Substitutions in a minibinder against an adenylate kinase family enzyme

The target was an adenylate kinase family enzyme from Micromonosporaceae, or possibly one domain of it.

Target sequence: MKRIAIVGNGGAGKTVLANRLGPLLGIPVTYLDALRYTDTWAVVPEEVYAARQREVVDRDRWIIDGNSLLSMPVRMAAADTVIIVDPPPLVCLWGILRRRWRYRGGRHPDGVHDRITVDFLWYVAHRFRRTHLPRVRACIAEHFRGDQVVHLTSHAQADRYLDQLTRRTGSPP

The binder was a three-helix miniprotein of 67 residues.

Starting sequence: MEELIELFKRMLEALDSAEERRELIGFFMRHIEELAEHGEVSREEALEAQERVNQAYLEDKRRRAAQ

Backbone model:
């Protein structure tokens, strides 16, 4: 496997998986946010974003981590492997809240704002399976001609998958 | 969309660290883009909202630098 598209919900561990997979395979990781937004979070013009992604997918070996449906046909047409990181929405929400809690030095926000924040984050986490994933599968059905689609629904399953890849590549322990 | 931008501003104000604030704006930018990709808002509406979120972020940075 040489050309890998990774998709996954916020808080699902998608970026952690990408950061482990890149060194394991000796393949550079590209994060779509770094192509889509500037350092000050301005949106990069569409044609510039498309050209940047085209340069990456034209390489022999790549990992792209990101969910953008706009550019997904390009990645899916060039990938030999798609990895979907899709643990339950509650697991994704907890992952988001733990990162936020850690940044705040272990303190929780105000109760009212916490309720609104949690409701919003739950809504976003739930949308991945209900709304985004069907569009991802449609894009795969239309454009993907590679070897495999891997669907990971837990952190334990992701760990087992990485262990299996270590054995398959014959990489020395 | 106005409610989403106001939610961003409230959450942004509550965060103590610059790293948390960077993660927050990234989260909102991606979510707004997904709304457009799924047809819940137009692409033009999403770009306008993203610009407003970005401006609120920059205004917050200026305000904190002046404190």
């Amino acid at each position: 496997m040489k050309r890998i598209a990774i998709v996954g919900n916020g808080g699902a561990g998608k970026t952690v998986l990408a950061n482990r997979l890149g060194p394991l395979l000796g393949i550079p990781v590209t994060y779509l946010d770094a192509l889509r937004y500037t350092d000050t979070w301005a949106v990069v013009p569409e044609e510039v974003y498309a050209a940047r992604q085209r340069e990456v997918v034209d390489r022999d070996r790549w990992i792209i981590d990101g969910n953008s449906l706009l550019s997904m046909p390009v990645r899916m047409a060039a990938a030999d492997t798609v990895i979907i990181v899709d643990p339950p929405p509650l697991v994704c929400l907890w992952g988001i809240l733990r990162r936020r809690w850690r940044y705040r030095g272990g303190r929780h926000p105000d109760g009212v704002h916490d309720r609104i924040t949690v409701d919003f984050l739950w809504y976003v986490a739930h949308r991945f399976r209900r709304t985004h994933l069907p569009r991802v599968r449609a894009c795969i059905a239309e454009h993907f001609r590679g070897d495999q689609v891997v669907h990971l629904t837990s952190h334990a399953q992701a760990d087992r998958y990485l262990d299996q890849l270590t054995r398959r590549t014959g990489s020395p322990p | 969309m106005e409610e989403l931008i106001e939610l961003f501003k409230r959450m942004l104000e509550a965060l103590d660290s610059a790293e948390e604030r960077r993660e927050l704006i990234g989260f909102f930018m991606r979510h707004i883009e997904e709304l457009a990709e799924h047809g819940e808002v137009s692409r033009e509406e999403a770009l306008e909202a993203q610009e407003r979120v970005n401006q609120a972020y920059l205004e917050d940075k200026r305000r904190r630098a002046a404190q």

On one side, the target's site ran from D33 and R36 into a loop bearing Y37, T40, W41, A42 and V43. It also included a helical surface with the hydrophobic F120, L121 and V124, followed by the polar and basic R127, T131, H132 and R135. Target residues S68 to L70 and R100 to Y103 added further contacts. The binder met this site chiefly with its second helix.

All structures, contacts and binding effects described here were predicted by computation, and none was measured. Each variant was made from the best design up to that point, called the parent sequence, and was compared with it.

1. The substitution M29->S shortened a residue in the binder's second helix that lay against target Y37 and W41 and made a backbone hydrogen bond to Y37. Computationally, the variant bound far less favorably than the parent sequence. It could not be placed on the target with confidence, so its contacts were unknown. Serine was probably too small and polar to cover the two aromatic rings.

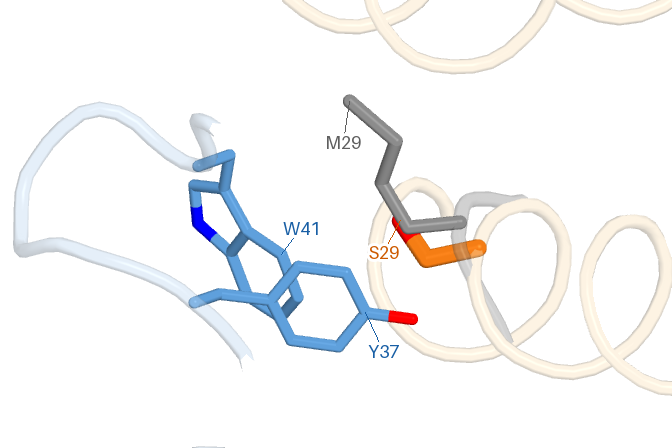
M29->S is shown near target Y37 and W41, with the old side chain in gray, the new one in orange and the target's residues in blue. The close-ups each come from a single predicted structure, whose polar contacts are dashed; the text goes by what most predictions agree on, which may be fewer bonds.

2. H38->D replaced a histidine near the end of the second helix that touched target T131 and hydrogen-bonded to H132 and R135. The substitution appeared to help predicted binding greatly, and the variant became the parent sequence. The aspartate kept the hydrogen bond to target H132 and formed salt bridges with R127 and R135, while binder L35 came against R127. A negative charge between two arginines was the likely source of the gain.

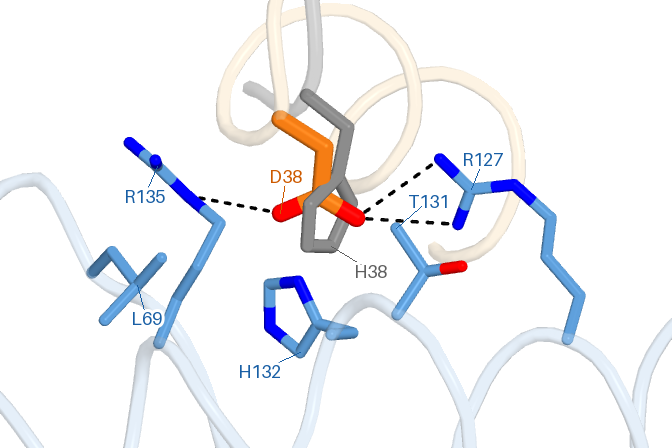
H38->D is shown with target R127, T131, H132 and R135.

3. E20->A and N54->R were made together. Binder E20 had rested on target Y103, and binder N54, in the third helix, on target W41. Here the pair raised predicted binding, and both were carried forward. The alanine had no steady contact, whereas the arginine lay along target T40, W41 and A42 and hydrogen-bonded to the side chain and backbone of T40. This wider hold on the loop was a plausible cause, although neither substitution was tested alone.

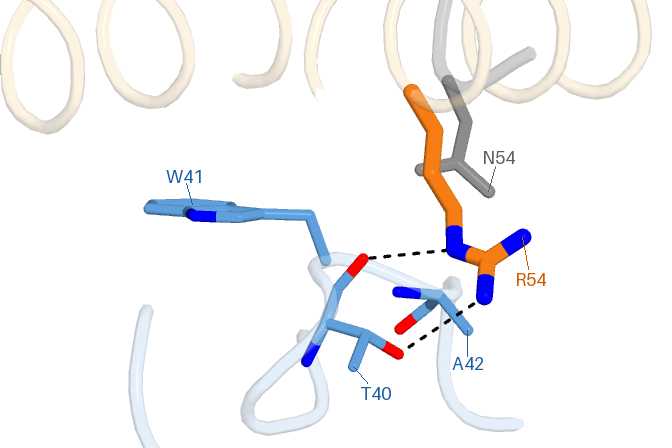
N54->R is shown with target T40, W41 and A42.

4. H31->F changed a second-helix histidine that sat against target F120 and V124. In predicted binding, the variant was a regression from the parent sequence. The phenylalanine kept both contacts and added target Y123, so the contacts did not explain the loss. The smaller, more polar histidine ring may have fitted this spot better, despite its hydrophobic neighbors.

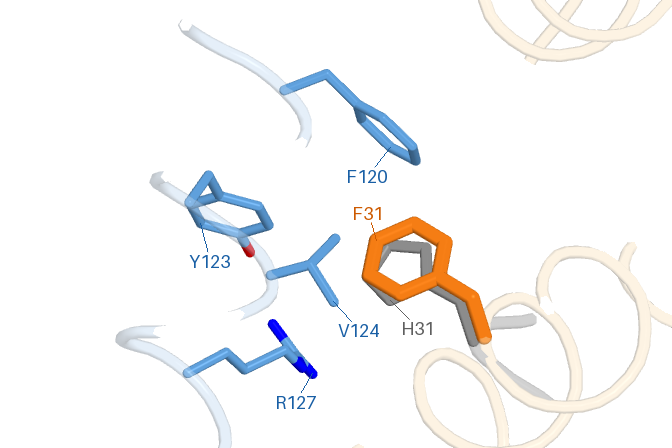
H31->F is shown with target F120, Y123, V124 and R127.

5. H31->I altered the same histidine, while E33->Q removed the charge from a binder glutamate paired with target R36. With both engineered in, the binder was expected to be a far looser partner. The isoleucine still met target F120 and V124, but binder F27 lost its contact with F120, and the glutamine only grazed target R36 and Y37. The missing salt bridge and the disturbed packing could each have contributed.

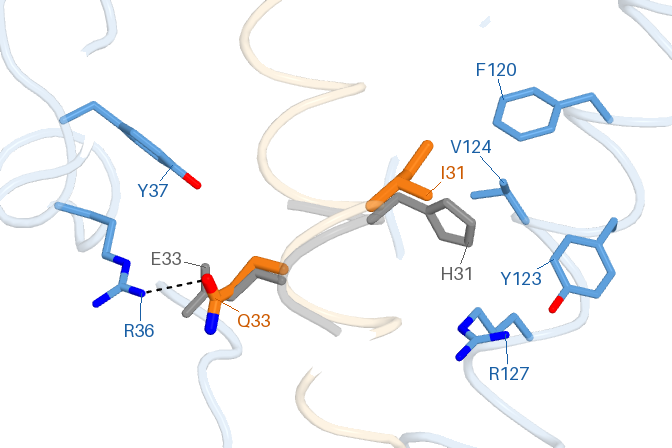
H31->I and E33->Q are shown with target R36, Y37, F120 and V124.

6. F27->M and E37->M both lay in the second helix. The phenylalanine had touched target F120, L121 and V124, and the glutamate had hydrogen-bonded to target S68 and the backbone of L69 and L70. In the calculations, the variant bound comparably to the parent sequence, which was retained. Binder M27 reached only target L121, and binder M37 lay against target L69 and L70 without those hydrogen bonds. Nonpolar packing on the leucines may have offset the losses.

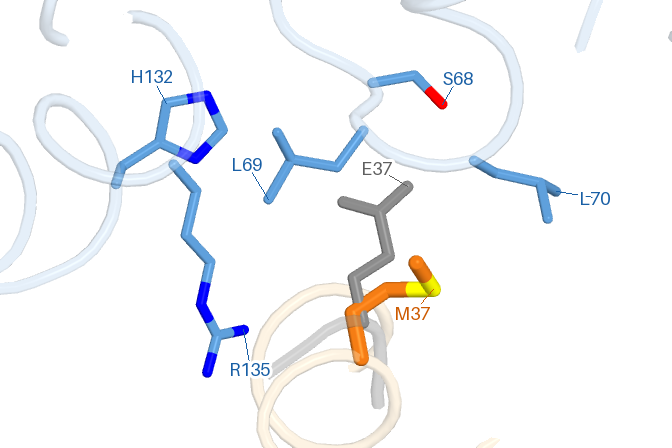
E37->M is shown with target S68, L69, L70, H132 and R135.

7. L7->K and L47->H replaced leucines of the first and third helices that touched target F120 and V43, respectively. The pair seemed neutral for predicted binding and was not kept. The lysine still leaned on target F120, presumably through its hydrocarbon stem, while the histidine scarcely reached V43. Neither position appeared to depend strictly on leucine.

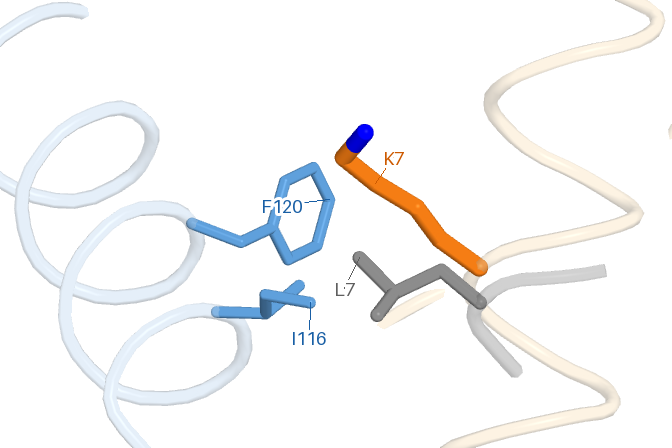
L7->K is shown with target I116 and F120.

8. E34->P was combined with R54->Y. The glutamate had formed a salt bridge with target R127 and touched H132, and the arginine had held target T40, W41 and A42. Here the substitutions sharply lowered predicted binding. No reliable arrangement of the complex emerged. Proline, which lacks a backbone amide hydrogen, may have distorted the second helix, but this variant could not separate its effect from that of the tyrosine.

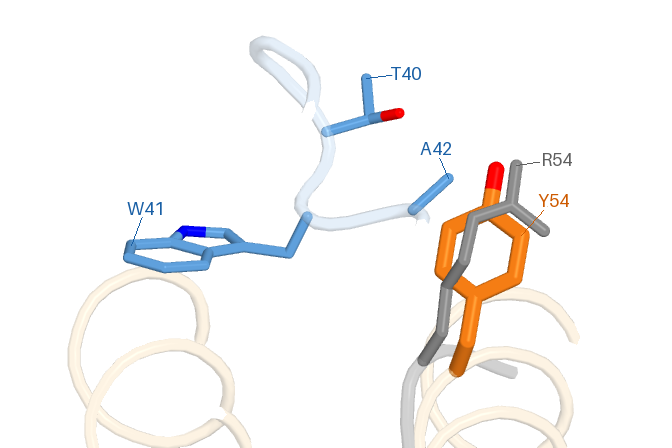
R54->Y is shown with target T40, W41 and A42.

9. Q50->F changed a third-helix glutamine that rested on target V43. The computed result was a step back from the parent sequence. The phenylalanine also touched V43, but binder L47 no longer did. The bulky ring may have displaced its neighbor without adding a useful contact of its own.

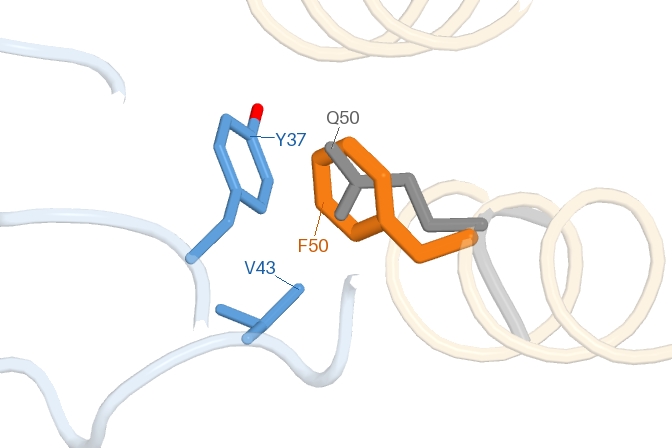
Q50->F is shown with target Y37 and V43.

10. E37->K and D38->T removed two adjacent acidic residues from the binder. The first had hydrogen-bonded to the target loop from S68 to L70, and the second had bridged target R127 and R135. So modified, the binder was predicted to be a much looser partner. The lysine made only glancing contacts, and the threonine touched target R135 but formed neither salt bridge. Trading two negative charges for a positive one probably suited this basic surface poorly.

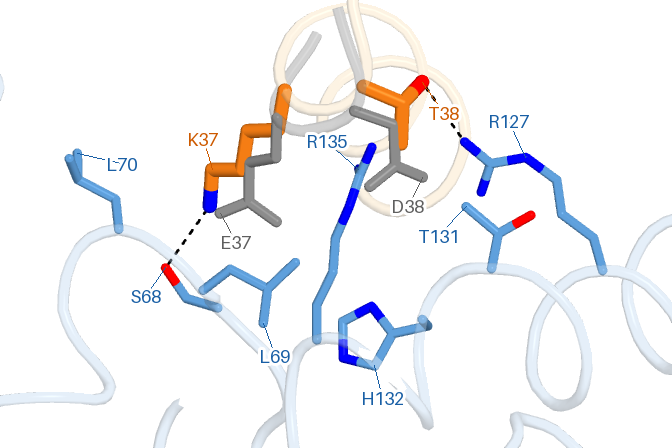
E37->K and D38->T are shown with target S68, L69, L70, R127 and R135.

11. E33->D shortened the binder glutamate paired with target R36, and E59->A replaced a third-helix residue that had no lasting contact with the target. Computationally, this variant bound more favorably than the parent sequence and took its place. The aspartate kept the salt bridge and added a hydrogen bond to target Y37. Binder L35 and D38 regained contact with target R127, though binder E34 lost its salt bridge there. The shorter acid may have seated the helix better, but a contribution from the alanine could not be excluded.

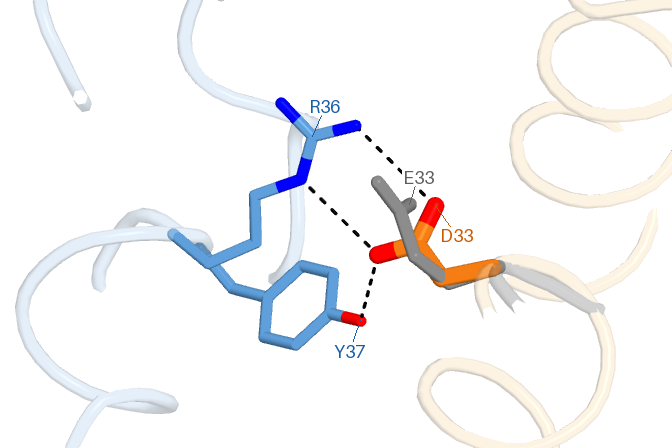
E33->D is shown with target R36 and Y37.

12. E37->W replaced the binder glutamate that now hydrogen-bonded to target S68 and the backbone of L69 and also touched H132. The substitution seemed to hurt modelled binding. The tryptophan lay on target S68, L69 and L70 without hydrogen bonds, and binder D38 lost its hydrogen bond to target H132. Because methionine had been tolerated here in a double substitution, the bulk of the ring may have mattered alongside the lost polar contacts.

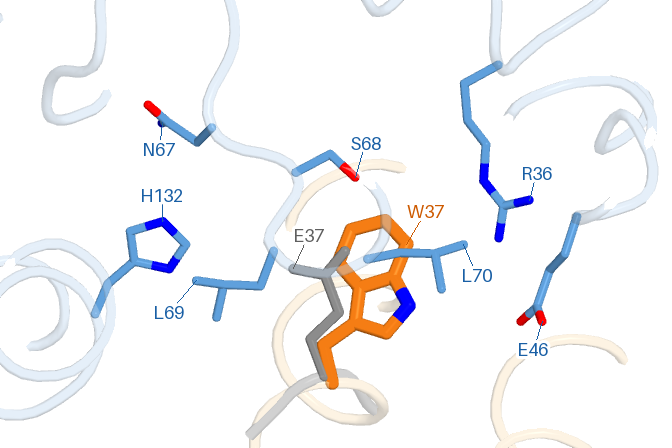
E37->W is shown with target S68, L69, L70 and H132.

13. R30->H changed a second-helix arginine that formed a salt bridge with target D33. Here the substitution lowered predicted binding. The histidine hydrogen-bonded to target D33 and touched Y37, but the salt bridge was gone. A shorter, mostly neutral side chain was probably a weaker match for the carboxylate.

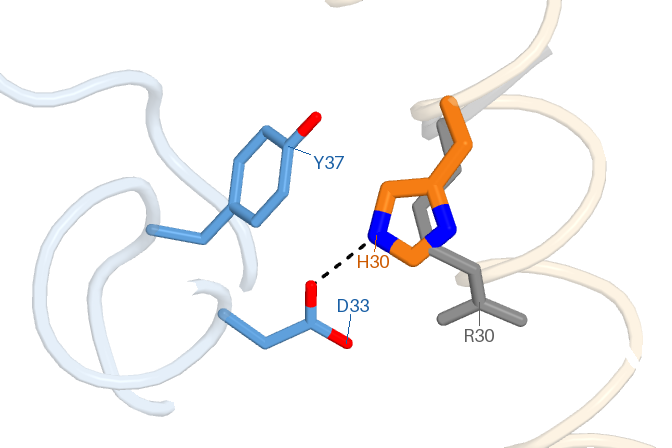
R30->H is shown with target D33 and Y37.

14. L15->Q altered a leucine in the binder's first loop that lay against target W101. Predicted binding showed essentially no change, and the parent sequence stood. The glutamine kept that contact and added a hydrogen bond to the backbone of target R102. The new bond may have done little more than replace one to water.

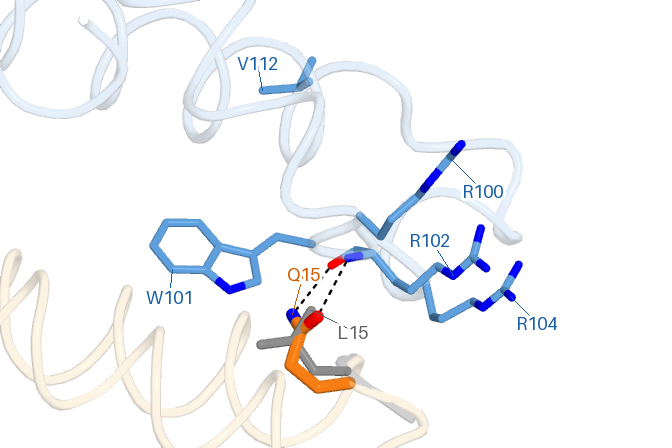
L15->Q is shown with target R100, W101, R102 and R104.

15. R22->W replaced a binder arginine that only brushed target W41, and H31->A cut back the histidine lying on target F120 and V124. With these built in, the binder was expected to hold the target far more loosely. The tryptophan settled against target W41, but the alanine lost V124, and binder E34, L35 and E37 each lost a contact with target H132 or R127. A gap left by the histidine ring was a plausible cause, though the tryptophan may have shared in the effect.

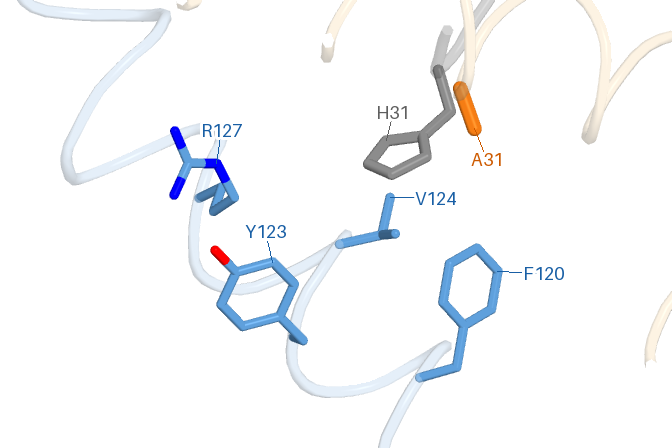
H31->A is shown with target F120, Y123, V124 and R127.

16. H31->I, at the position facing target F120 and V124, was next paired with L35->E, which replaced a leucine resting on target R127. In the prediction, the variant fell behind the parent sequence. The isoleucine kept both contacts. Binder E35 and E34 formed salt bridges with target R127, while binder E40 lost its own. The added acid may have competed for an arginine that already had partners, or the branched isoleucine may have fitted poorly.

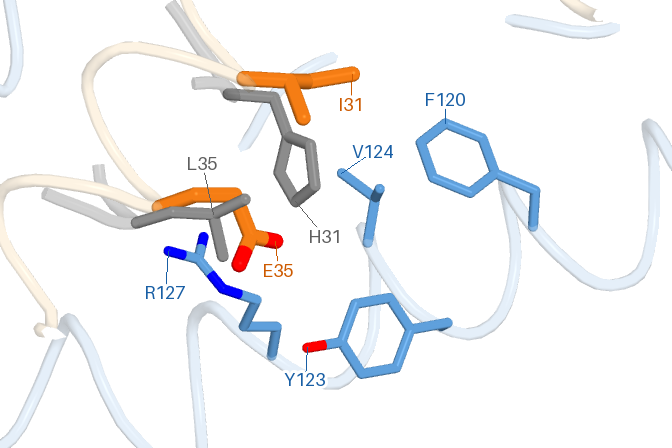
H31->I and L35->E are shown with target F120, Y123, V124 and R127.

17. R54->Y was made alone, at the arginine that lay along target T40, W41 and A42 and hydrogen-bonded to T40. Computationally, the variant bound far less favorably than the parent sequence. The tyrosine touched the same residues and kept the bond to the side chain of target T40, but lost the one to its backbone. Binder Y57 also came away from target W41. The flexible arginine probably followed this loop as a rigid ring could not, which suggested that proline need not have been the only problem in variant 8.

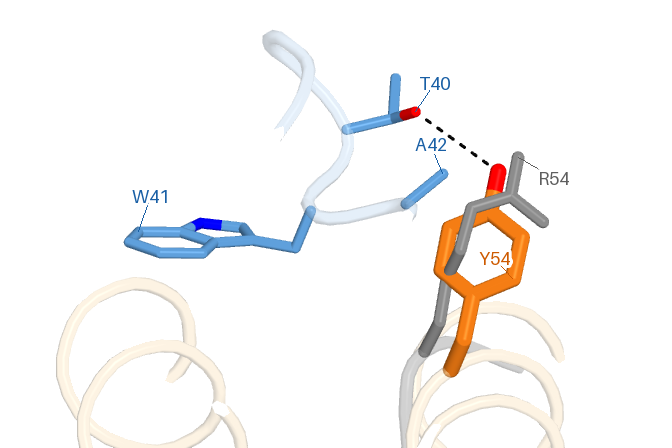
R54->Y is shown beside target T40, W41 and A42.

The best design overall was variant 11, which carried E20->A, E33->D, H38->D, N54->R and E59->A. It was predicted to bind far better than the starting design, and its interface was modelled with confidence.

Final sequence: MEELIELFKRMLEALDSAEARRELIGFFMRHIDELAEDGEVSREEALEAQERVRQAYLADKRRRAAQ

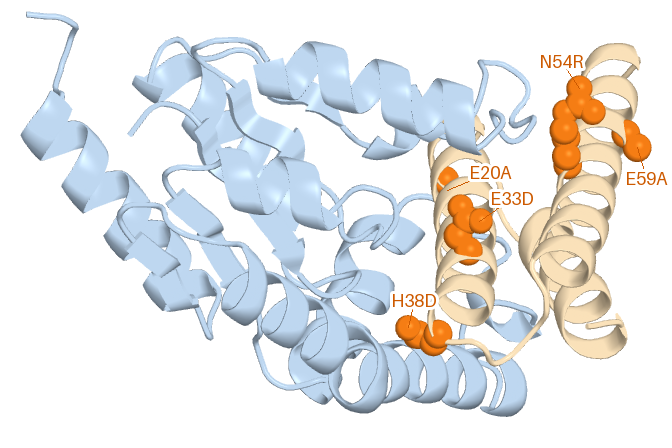
The whole final complex is shown with the target in pale blue, the binder in pale orange and the side chains that differ from the start as orange spheres.

The predictions favored a second helix whose charges complemented the target's. The clearest case was aspartate at binder position 38, between target R127 and R135. Arginine was preferred to histidine at position 30, opposite target D33. An acid at binder position 33 suited target R36, with aspartate favored in a paired substitution. Glutamate at position 37 suited the target loop at S68 and L69, although methionine appeared tolerable.

Elsewhere, the predictions favored methionine at binder position 29 against target Y37 and W41, and arginine at position 54 along target T40 to A42. Histidine at position 31, against target F120 and V124, was worth keeping, since every variant without it fared worse, though only phenylalanine was tested alone. Binder positions 7, 15 and 47 seemed more permissive.

The changes to avoid, on this computed evidence, were a small polar residue at binder position 29, larger aromatic rings at positions 31, 37, 50 and 54, and the joint loss of the acids at 37 and 38. Touching more of the target did not by itself improve predicted binding, which appeared to depend on the charge and shape of each side chain matching its surroundings.